# Designing a minibinder for the edge of a DUF503 protein

How does a small protein hold on to a surface that mixes acidic side chains, hydrophobic patches and exposed backbone? Each polar group it covers gives up water and needs a partner in return. The target, a DUF503 domain-containing protein from a Deltaproteobacteria bacterium, poses this problem where a strand runs beside a helix.

The target sequence: MKENKMVVGVLKIELRLAQVHSLKEKRGQVKRMLNSIRSTYHVSAAEVSNNDLWQDAVLGITVVGNETAFVNSCLDQILNYVEDLDCGELVGQQMEIIHL

The starting minibinder: GLEDMDIPPGPGVVKLIRAPKNKRAKNVAGEVEPVTDIQIVLSKGKKHLRANVWYLTEDGRLLMHRTILTRAQFDAMLEMDAEEILDALEAMQ

Modelled complex:
């Protein structure tokens, strides 16, 4: 007998934005990236640290589903998307999957 | 146990191990905590070669850390067991 299947995925991504030379420029690039992630993958996403640094950003992403495979696939696709971006370098990441 | 690491199948070489004594891994909050089981997936992505290291925490959460590998590192790790890969990844720090 299966009961609750609430699965939450959390992804934290650390970025270096070496080509950015102002806080305004940084915030614009991060905003476009977050909007793309939210609209493409239908997840919650935000900048969660280093908000006032020009060349560093930490993004937090969460997704809810009812299967580990779905949650992992979603976060893995987001991670792959970020790895392939030209506008920033992925310098760290952590992913966590939680069964509730 | 290892069956609790219900990680989706994908193209890649999988290596499994009971975690060495006192092995710890960093969670999303940045805190280091004990882990019981480790699964390493070596895979080829569109532009990158990768080691995804999955950790099972004592309370049943899954943690994953990804390392981007050079071709030489990837080819070498295909011939290693899980303990050797973990040592190699730590040495890259």
């Amino acid at each position: 007998m299966k009961e609750n299947k609430m699965v939450v995925g959390v992804l934290k991504i650390e970025l270096r934005l070496a080509q950015v030379h102002s806080l305004k420029e940084k915030r614009g690039q991060v905003k476009r990236m977050l909007n793309s992630i939210r609209s493409t993958y239908h997840v919650s996403a935000a900048e969660v640290s280093n908000n006032d640094l020009w060349q560093d950003a930490v993004l937090g992403i969460t997704v809810v589903g009812n299967e580990t495979a779905f949650v992992n696939s979603c976060l893995d696709q987001i991670l792959n998307y970020v790895e392939d971006l030209d506008c920033g370098e992925l310098v760290g990441q952590q992913m966590e999957i939680i069964h509730l | 146990g290892l069956e609790d690491m219900d990680i989706p199948p994908g193209p890649g070489v999988v290596k499994l191990i009971r975690a060495p004594k006192n092995k710890r891994a960093k969670n999303v909050a940045g805190e280091v905590e004990p882990v019981t089981d480790i699964q390493i997936v070596l895979s080829k992505g569109k532009k990158h070669l990768r080691a995804n290291v999955w950790y099972l925490t004592e309370d049943g959460r899954l943690l994953m850390h990804r390392t981007i590998l050079t071709r030489a590192q990837f080819d070498a790790m295909l011939e290693m067991d899980a303990e050797e890969i973990l040592d190699a990844l730590e040495a890259m720090q």

All structures and binding outcomes here are predicted rather than measured. Each trial modifies the parent, the best design so far, and substitutions carry forward only when they rank better.

## 1. What does tryptophan 54 to leucine do?

Predicted affinity falls. From the binder's fourth strand, Trp54 rests against target Asn72 and Ile97, whereas leucine finds no lasting contact. It is probably too short to span the gap, and a new hydrogen bond from binder Asn52 to target Asp76 does not compensate.

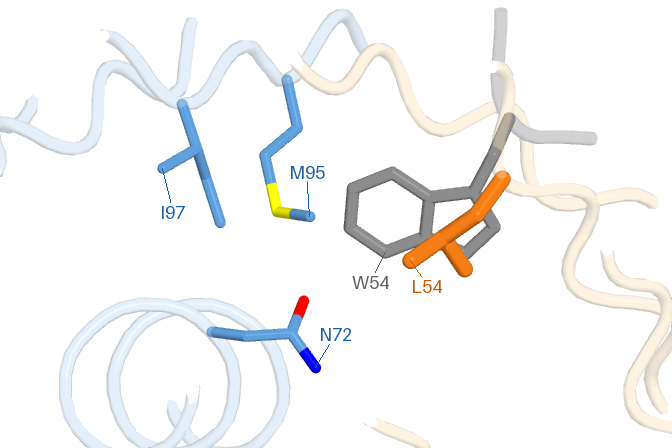
Tryptophan 54 to leucine, with the old side chain gray, the new one orange, and target Asn72, Met95 and Ile97 blue. Throughout, dashed lines are the polar contacts of just the one model drawn; the text counts only contacts that most of the models share.

## 2. How does leucine 63 to proline fare?

It ranks worse. Leu63, in the binder's fifth strand, lies against target Glu96; with proline, the binder sits differently and this position meets target Gln93. Proline restricts the backbone and lacks an amide hydrogen, so it may distort a strand that pairs with the target.

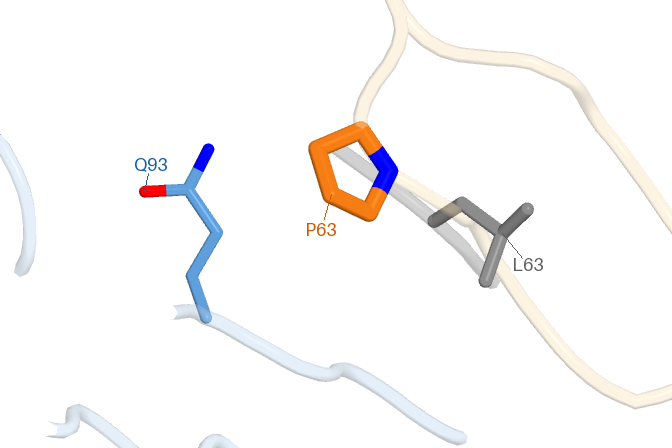
Leucine 63 to proline near target Gln93, with the old binder laid onto the new pose.

## 3. What follows from valine 28 to alanine?

The modelled interaction gets weaker. This binder loop residue keeps its backbone hydrogen bonds to target Lys12 and Glu96, but no longer reaches Val10, Gln94 or Met95. The side chain apparently contributes by covering that partly hydrophobic patch.

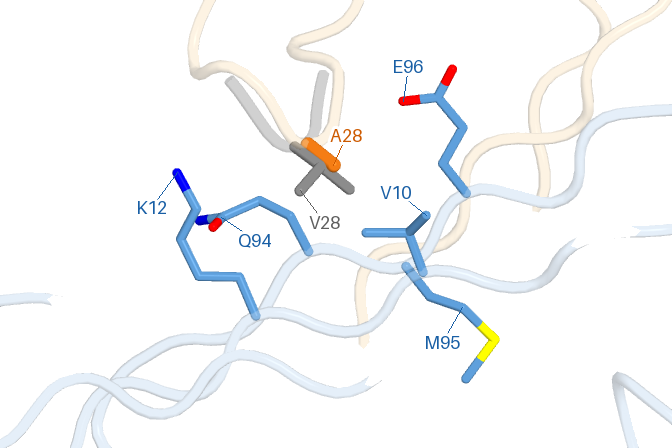
Valine 28 to alanine beside target Val10, Lys12, Gln94, Met95 and Glu96.

## 4. What about arginine 61 to glutamate with leucine 62 to lysine?

Predicted affinity falls sharply. In the fifth strand, Arg61 forms a salt bridge with target Glu96, and glutamate puts a like charge there instead. Binder Lys62 preserves the backbone bond to target Ile97. Repulsion is a likely cause, though the substitutions are not tested separately.

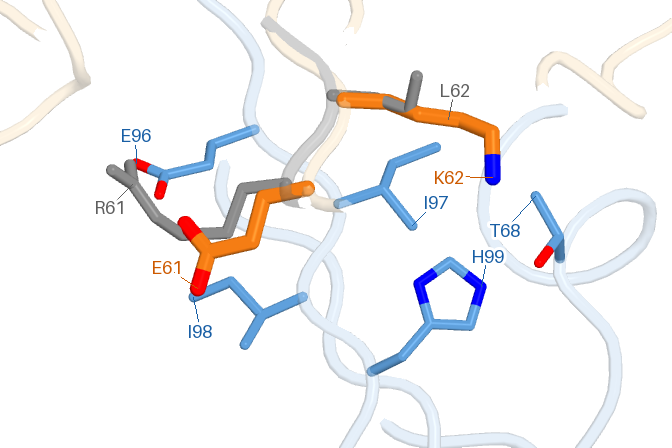
Arginine 61 to glutamate and leucine 62 to lysine near target Glu96, Ile97 and Ile98.

## 5. How do arginine 50 to glutamine and methionine 64 to alanine fare?

The pair ranks far worse. Arg50, on the fourth strand, hydrogen-bonds to target Asn80 and pairs with Glu83, while the shorter, neutral glutamine holds neither. Binder Ala64 retains backbone bonding and contact with target Met95. The lost charge pair looks important, but reduced bulk at position 64 may also matter.

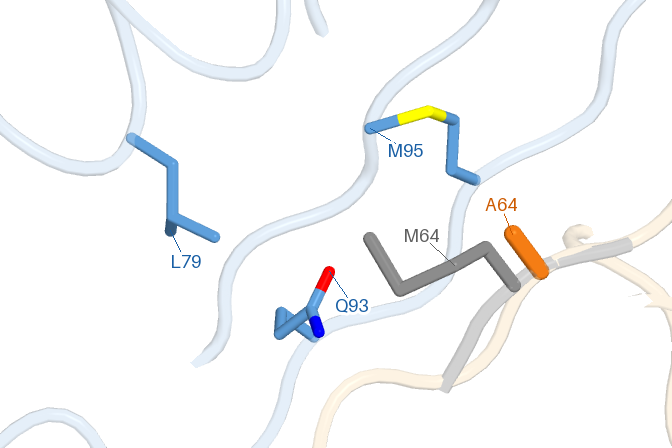
Methionine 64 to alanine beside target Leu79, Gln93 and Met95.

## 6. What does alanine 29 to glutamine change?

The ranking stays about level. Both versions of this binder loop residue only graze target Lys12, so the added amide seems to find no useful partner.

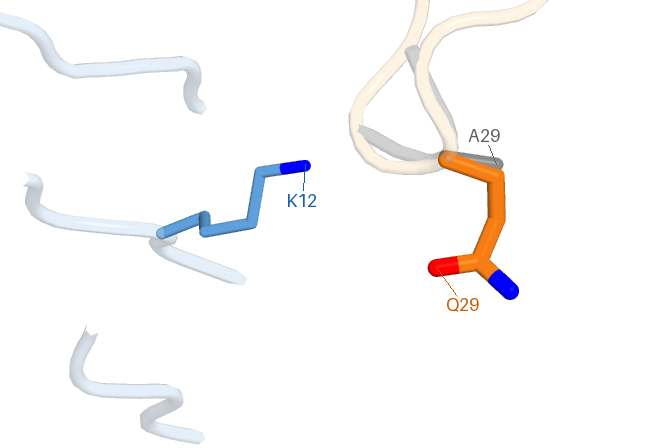
Alanine 29 to glutamine near target Lys12.

## 7. What comes of histidine 65 to phenylalanine with arginine 66 to glutamate?

The modelled interaction gets much weaker. From the fifth strand, Arg66 forms salt bridges with target Asp76 and Glu83, hydrogen-bonds to Asn80, and lies against Leu79 and Gln93. Glutamate merely brushes Gln93, and binder Arg50 and Lys47 lose contacts too. Binder Phe65 settles against target Gln94. Placing an acid opposite an acidic helix is the likelier culprit, although neither change is isolated.

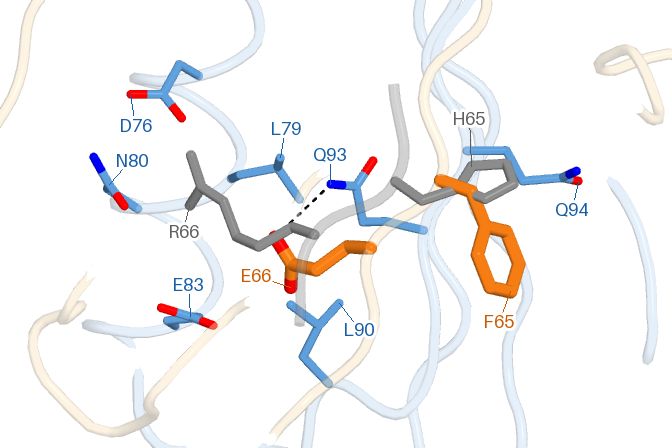
Histidine 65 to phenylalanine and arginine 66 to glutamate near target Asp76, Asn80, Glu83, Gln93 and Gln94.

## 8. Where do proline 8 to valine and leucine 63 to histidine lead?

They are predicted to impair binding. Binder loop position 8 trades contact with target Ala69 for a glancing touch on Asn72. His63 still meets target Glu96, but that residue loses its bond to the backbone of binder Val28 and now has binder Glu33, another acid, close by. Either substitution could be responsible.

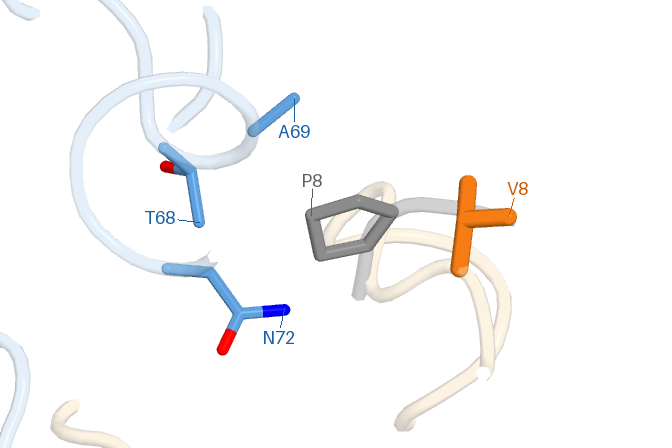
Proline 8 to valine near target Thr68, Ala69 and Asn72.

## 9. What happens with valine 28 to glutamate and arginine 61 to lysine?

The design ranks far worse, and its placement on the target is too uncertain to read contacts from. Glutamate may be unwelcome where valine covers target Val10 and Met95, next to acidic Glu96. Lysine keeps the positive charge but might not reproduce arginine's salt bridge.

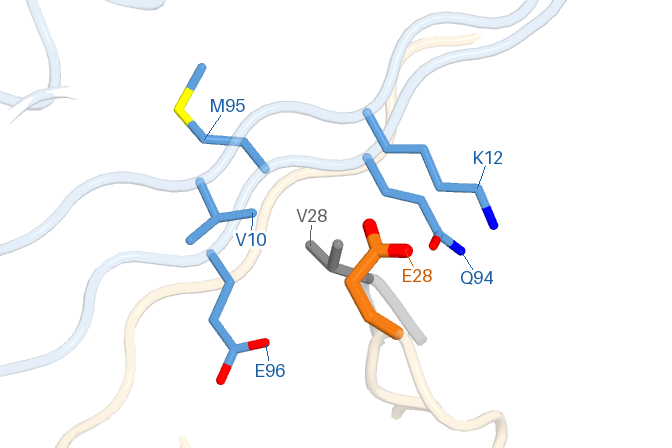
Valine 28 to glutamate with target Val10, Lys12, Gln94, Met95 and Glu96.

## 10. How does lysine 47 to glutamine compare?

Predicted affinity hardly moves, and the starting design remains the parent. Either side chain in this binder loop leans on target Asp84, suggesting that the contact does not need a positive charge.

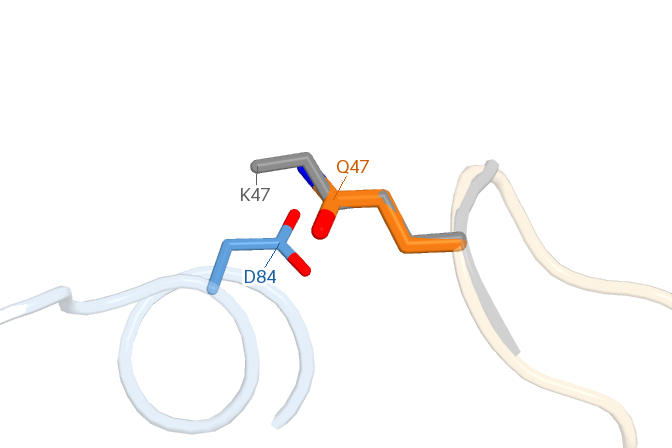
Lysine 47 to glutamine beside target Asp84.

## 11. What does isoleucine 68 to glutamine do?

Predicted affinity rises, and this becomes the parent. Ile68, on the binder's fifth strand, scarcely reaches target Glu83, whereas glutamine hydrogen-bonds to it. An amide plausibly suits that carboxylate better than a hydrocarbon does. Binder His65 also gains contact with target Gln94.

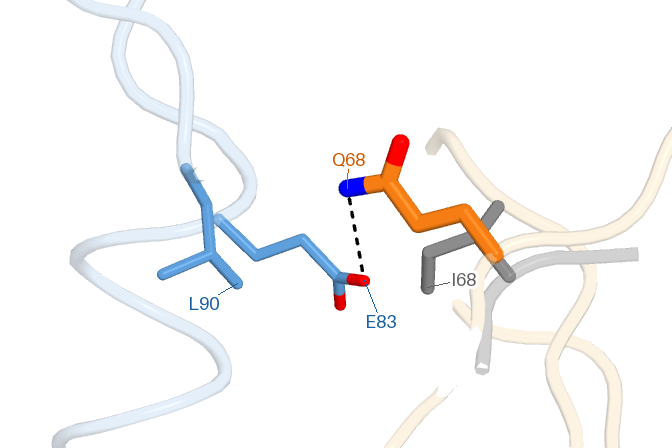
Isoleucine 68 to glutamine near target Glu83 and Leu90.

## 12. What about valine 28 to isoleucine with aspartate 75 to glutamate?

The modelled interaction gets stronger, and both substitutions carry forward. Ile28 keeps valine's contacts and extends its packing to target Leu11 and Lys12. Position 75, in a binder helix, has no consistent target contact in either form. Fuller coverage by isoleucine is the natural inference, though the pairing leaves the credit unsettled.

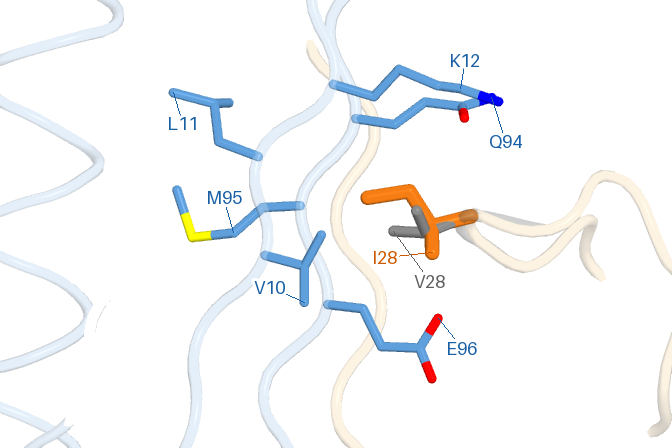
Valine 28 to isoleucine among target Val10, Leu11, Lys12, Gln94, Met95 and Glu96.

## 13. What follows from glutamine 68 to isoleucine?

This reversal ranks worse. The hydrogen bond to target Glu83 disappears, as does one from binder His48 to that residue's backbone. The result supports a preference for a polar partner here, and Gln68 stays.

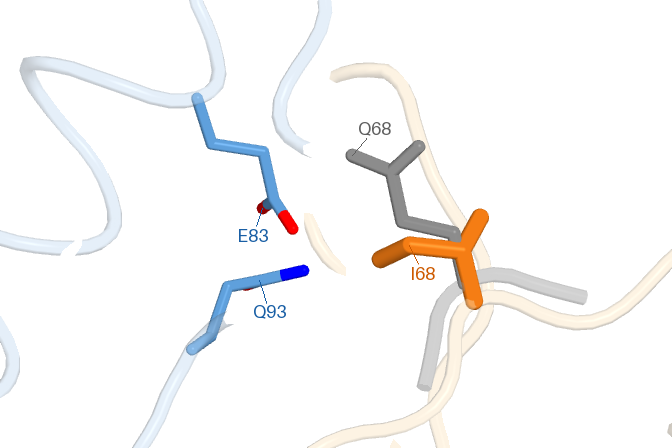
Glutamine 68 to isoleucine near target Glu83 and Gln93.

## 14. How does leucine 62 to glutamate fare?

Predicted binding is essentially unchanged, so the parent keeps leucine. Glutamate maintains both the backbone bond and the packing with target Ile97, although binder Pro8 slips off target Ala69. Position 62 seems to work mainly through its backbone.

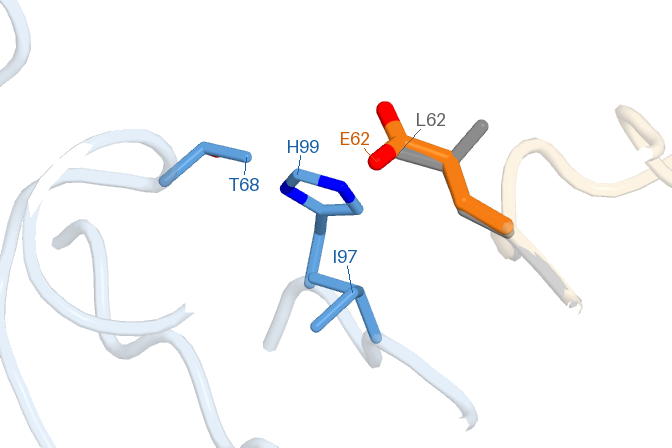
Leucine 62 to glutamate near target Thr68, Ile97 and His99.

## 15. What comes of lysine 46 to histidine with arginine 66 to tyrosine?

Predicted affinity falls steeply. Tyr66 still lies against target Leu79 and Gln93 and hydrogen-bonds to Glu83, but arginine's salt bridges and its bonds to Asn80 and the Gln93 backbone are gone. In the binder loop, His46 gains contacts with target Asn80 and Asp84 while its neighbours lose some. Losing arginine probably dominates, though again it is not changed alone.

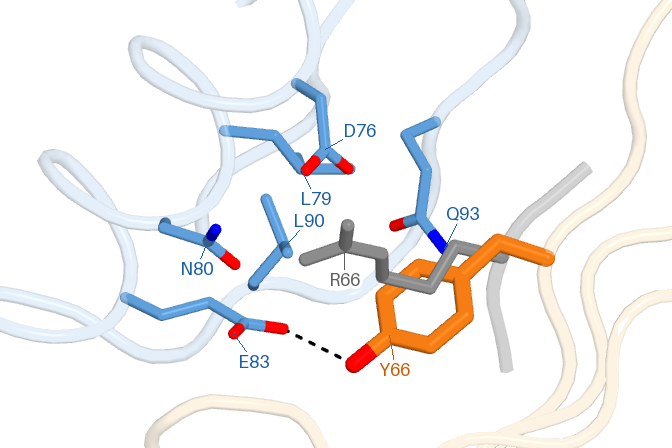
Arginine 66 to tyrosine near target Asp76, Leu79, Asn80, Glu83 and Gln93.

## 16. What does proline 20 to lysine change?

It is predicted to improve binding and is kept. Neither residue at this binder loop position stays in touch with the target. Elsewhere, binder Arg66 gains a hydrogen bond to target Gln93, and binder Lys47 stops packing against target Asp84. These contacts do not clearly explain the gain.

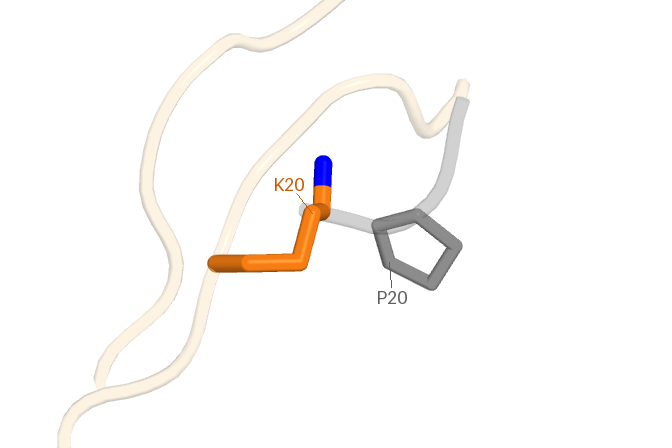
Proline 20 to lysine, with the old binder laid onto the new pose and no target residue near enough to draw.

## The resulting design

The best design comes from trial 16 and carries Lys20, Ile28, Gln68 and Glu75. It ranks far better than the start, with a confidently predicted interface.

Its sequence: GLEDMDIPPGPGVVKLIRAKKNKRAKNIAGEVEPVTDIQIVLSKGKKHLRANVWYLTEDGRLLMHRTQLTRAQFEAMLEMDAEEILDALEAMQ

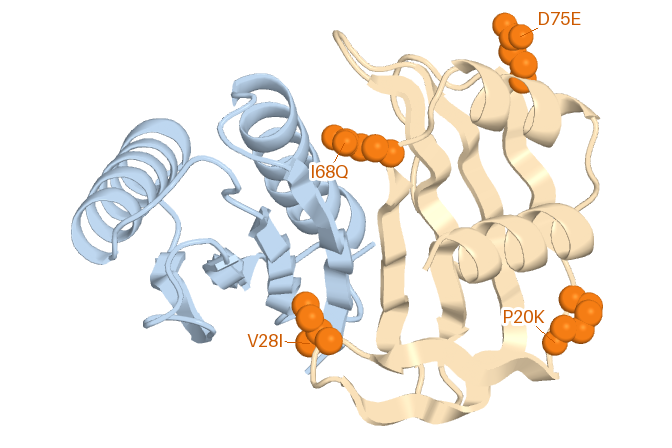
The final complex, with the target pale blue, the binder pale orange and side chains that differ from the start as orange spheres.

## What this target wants

The predictions favor a binder strand whose backbone, at positions 62, 64 and 66, pairs with target Ile97, Met95 and Gln93. Around it, they favor long positive or polar side chains facing the target's acids: Arg66 toward Asp76 and Glu83, Arg50 and Gln68 toward Glu83, and Arg61 toward Glu96. The case for the arginines rests on contacts and paired substitutions.

Hydrophobic bulk is favored at binder position 54, as tryptophan, and at 28, as a branched residue such as isoleucine. Binder positions 29, 47 and 62 tolerate the single changes tried. The models argue against shrinking those hydrophobic anchors, putting proline in the pairing strand, or placing acids at binder positions 28, 61 and 66, which face the target's own negative charges.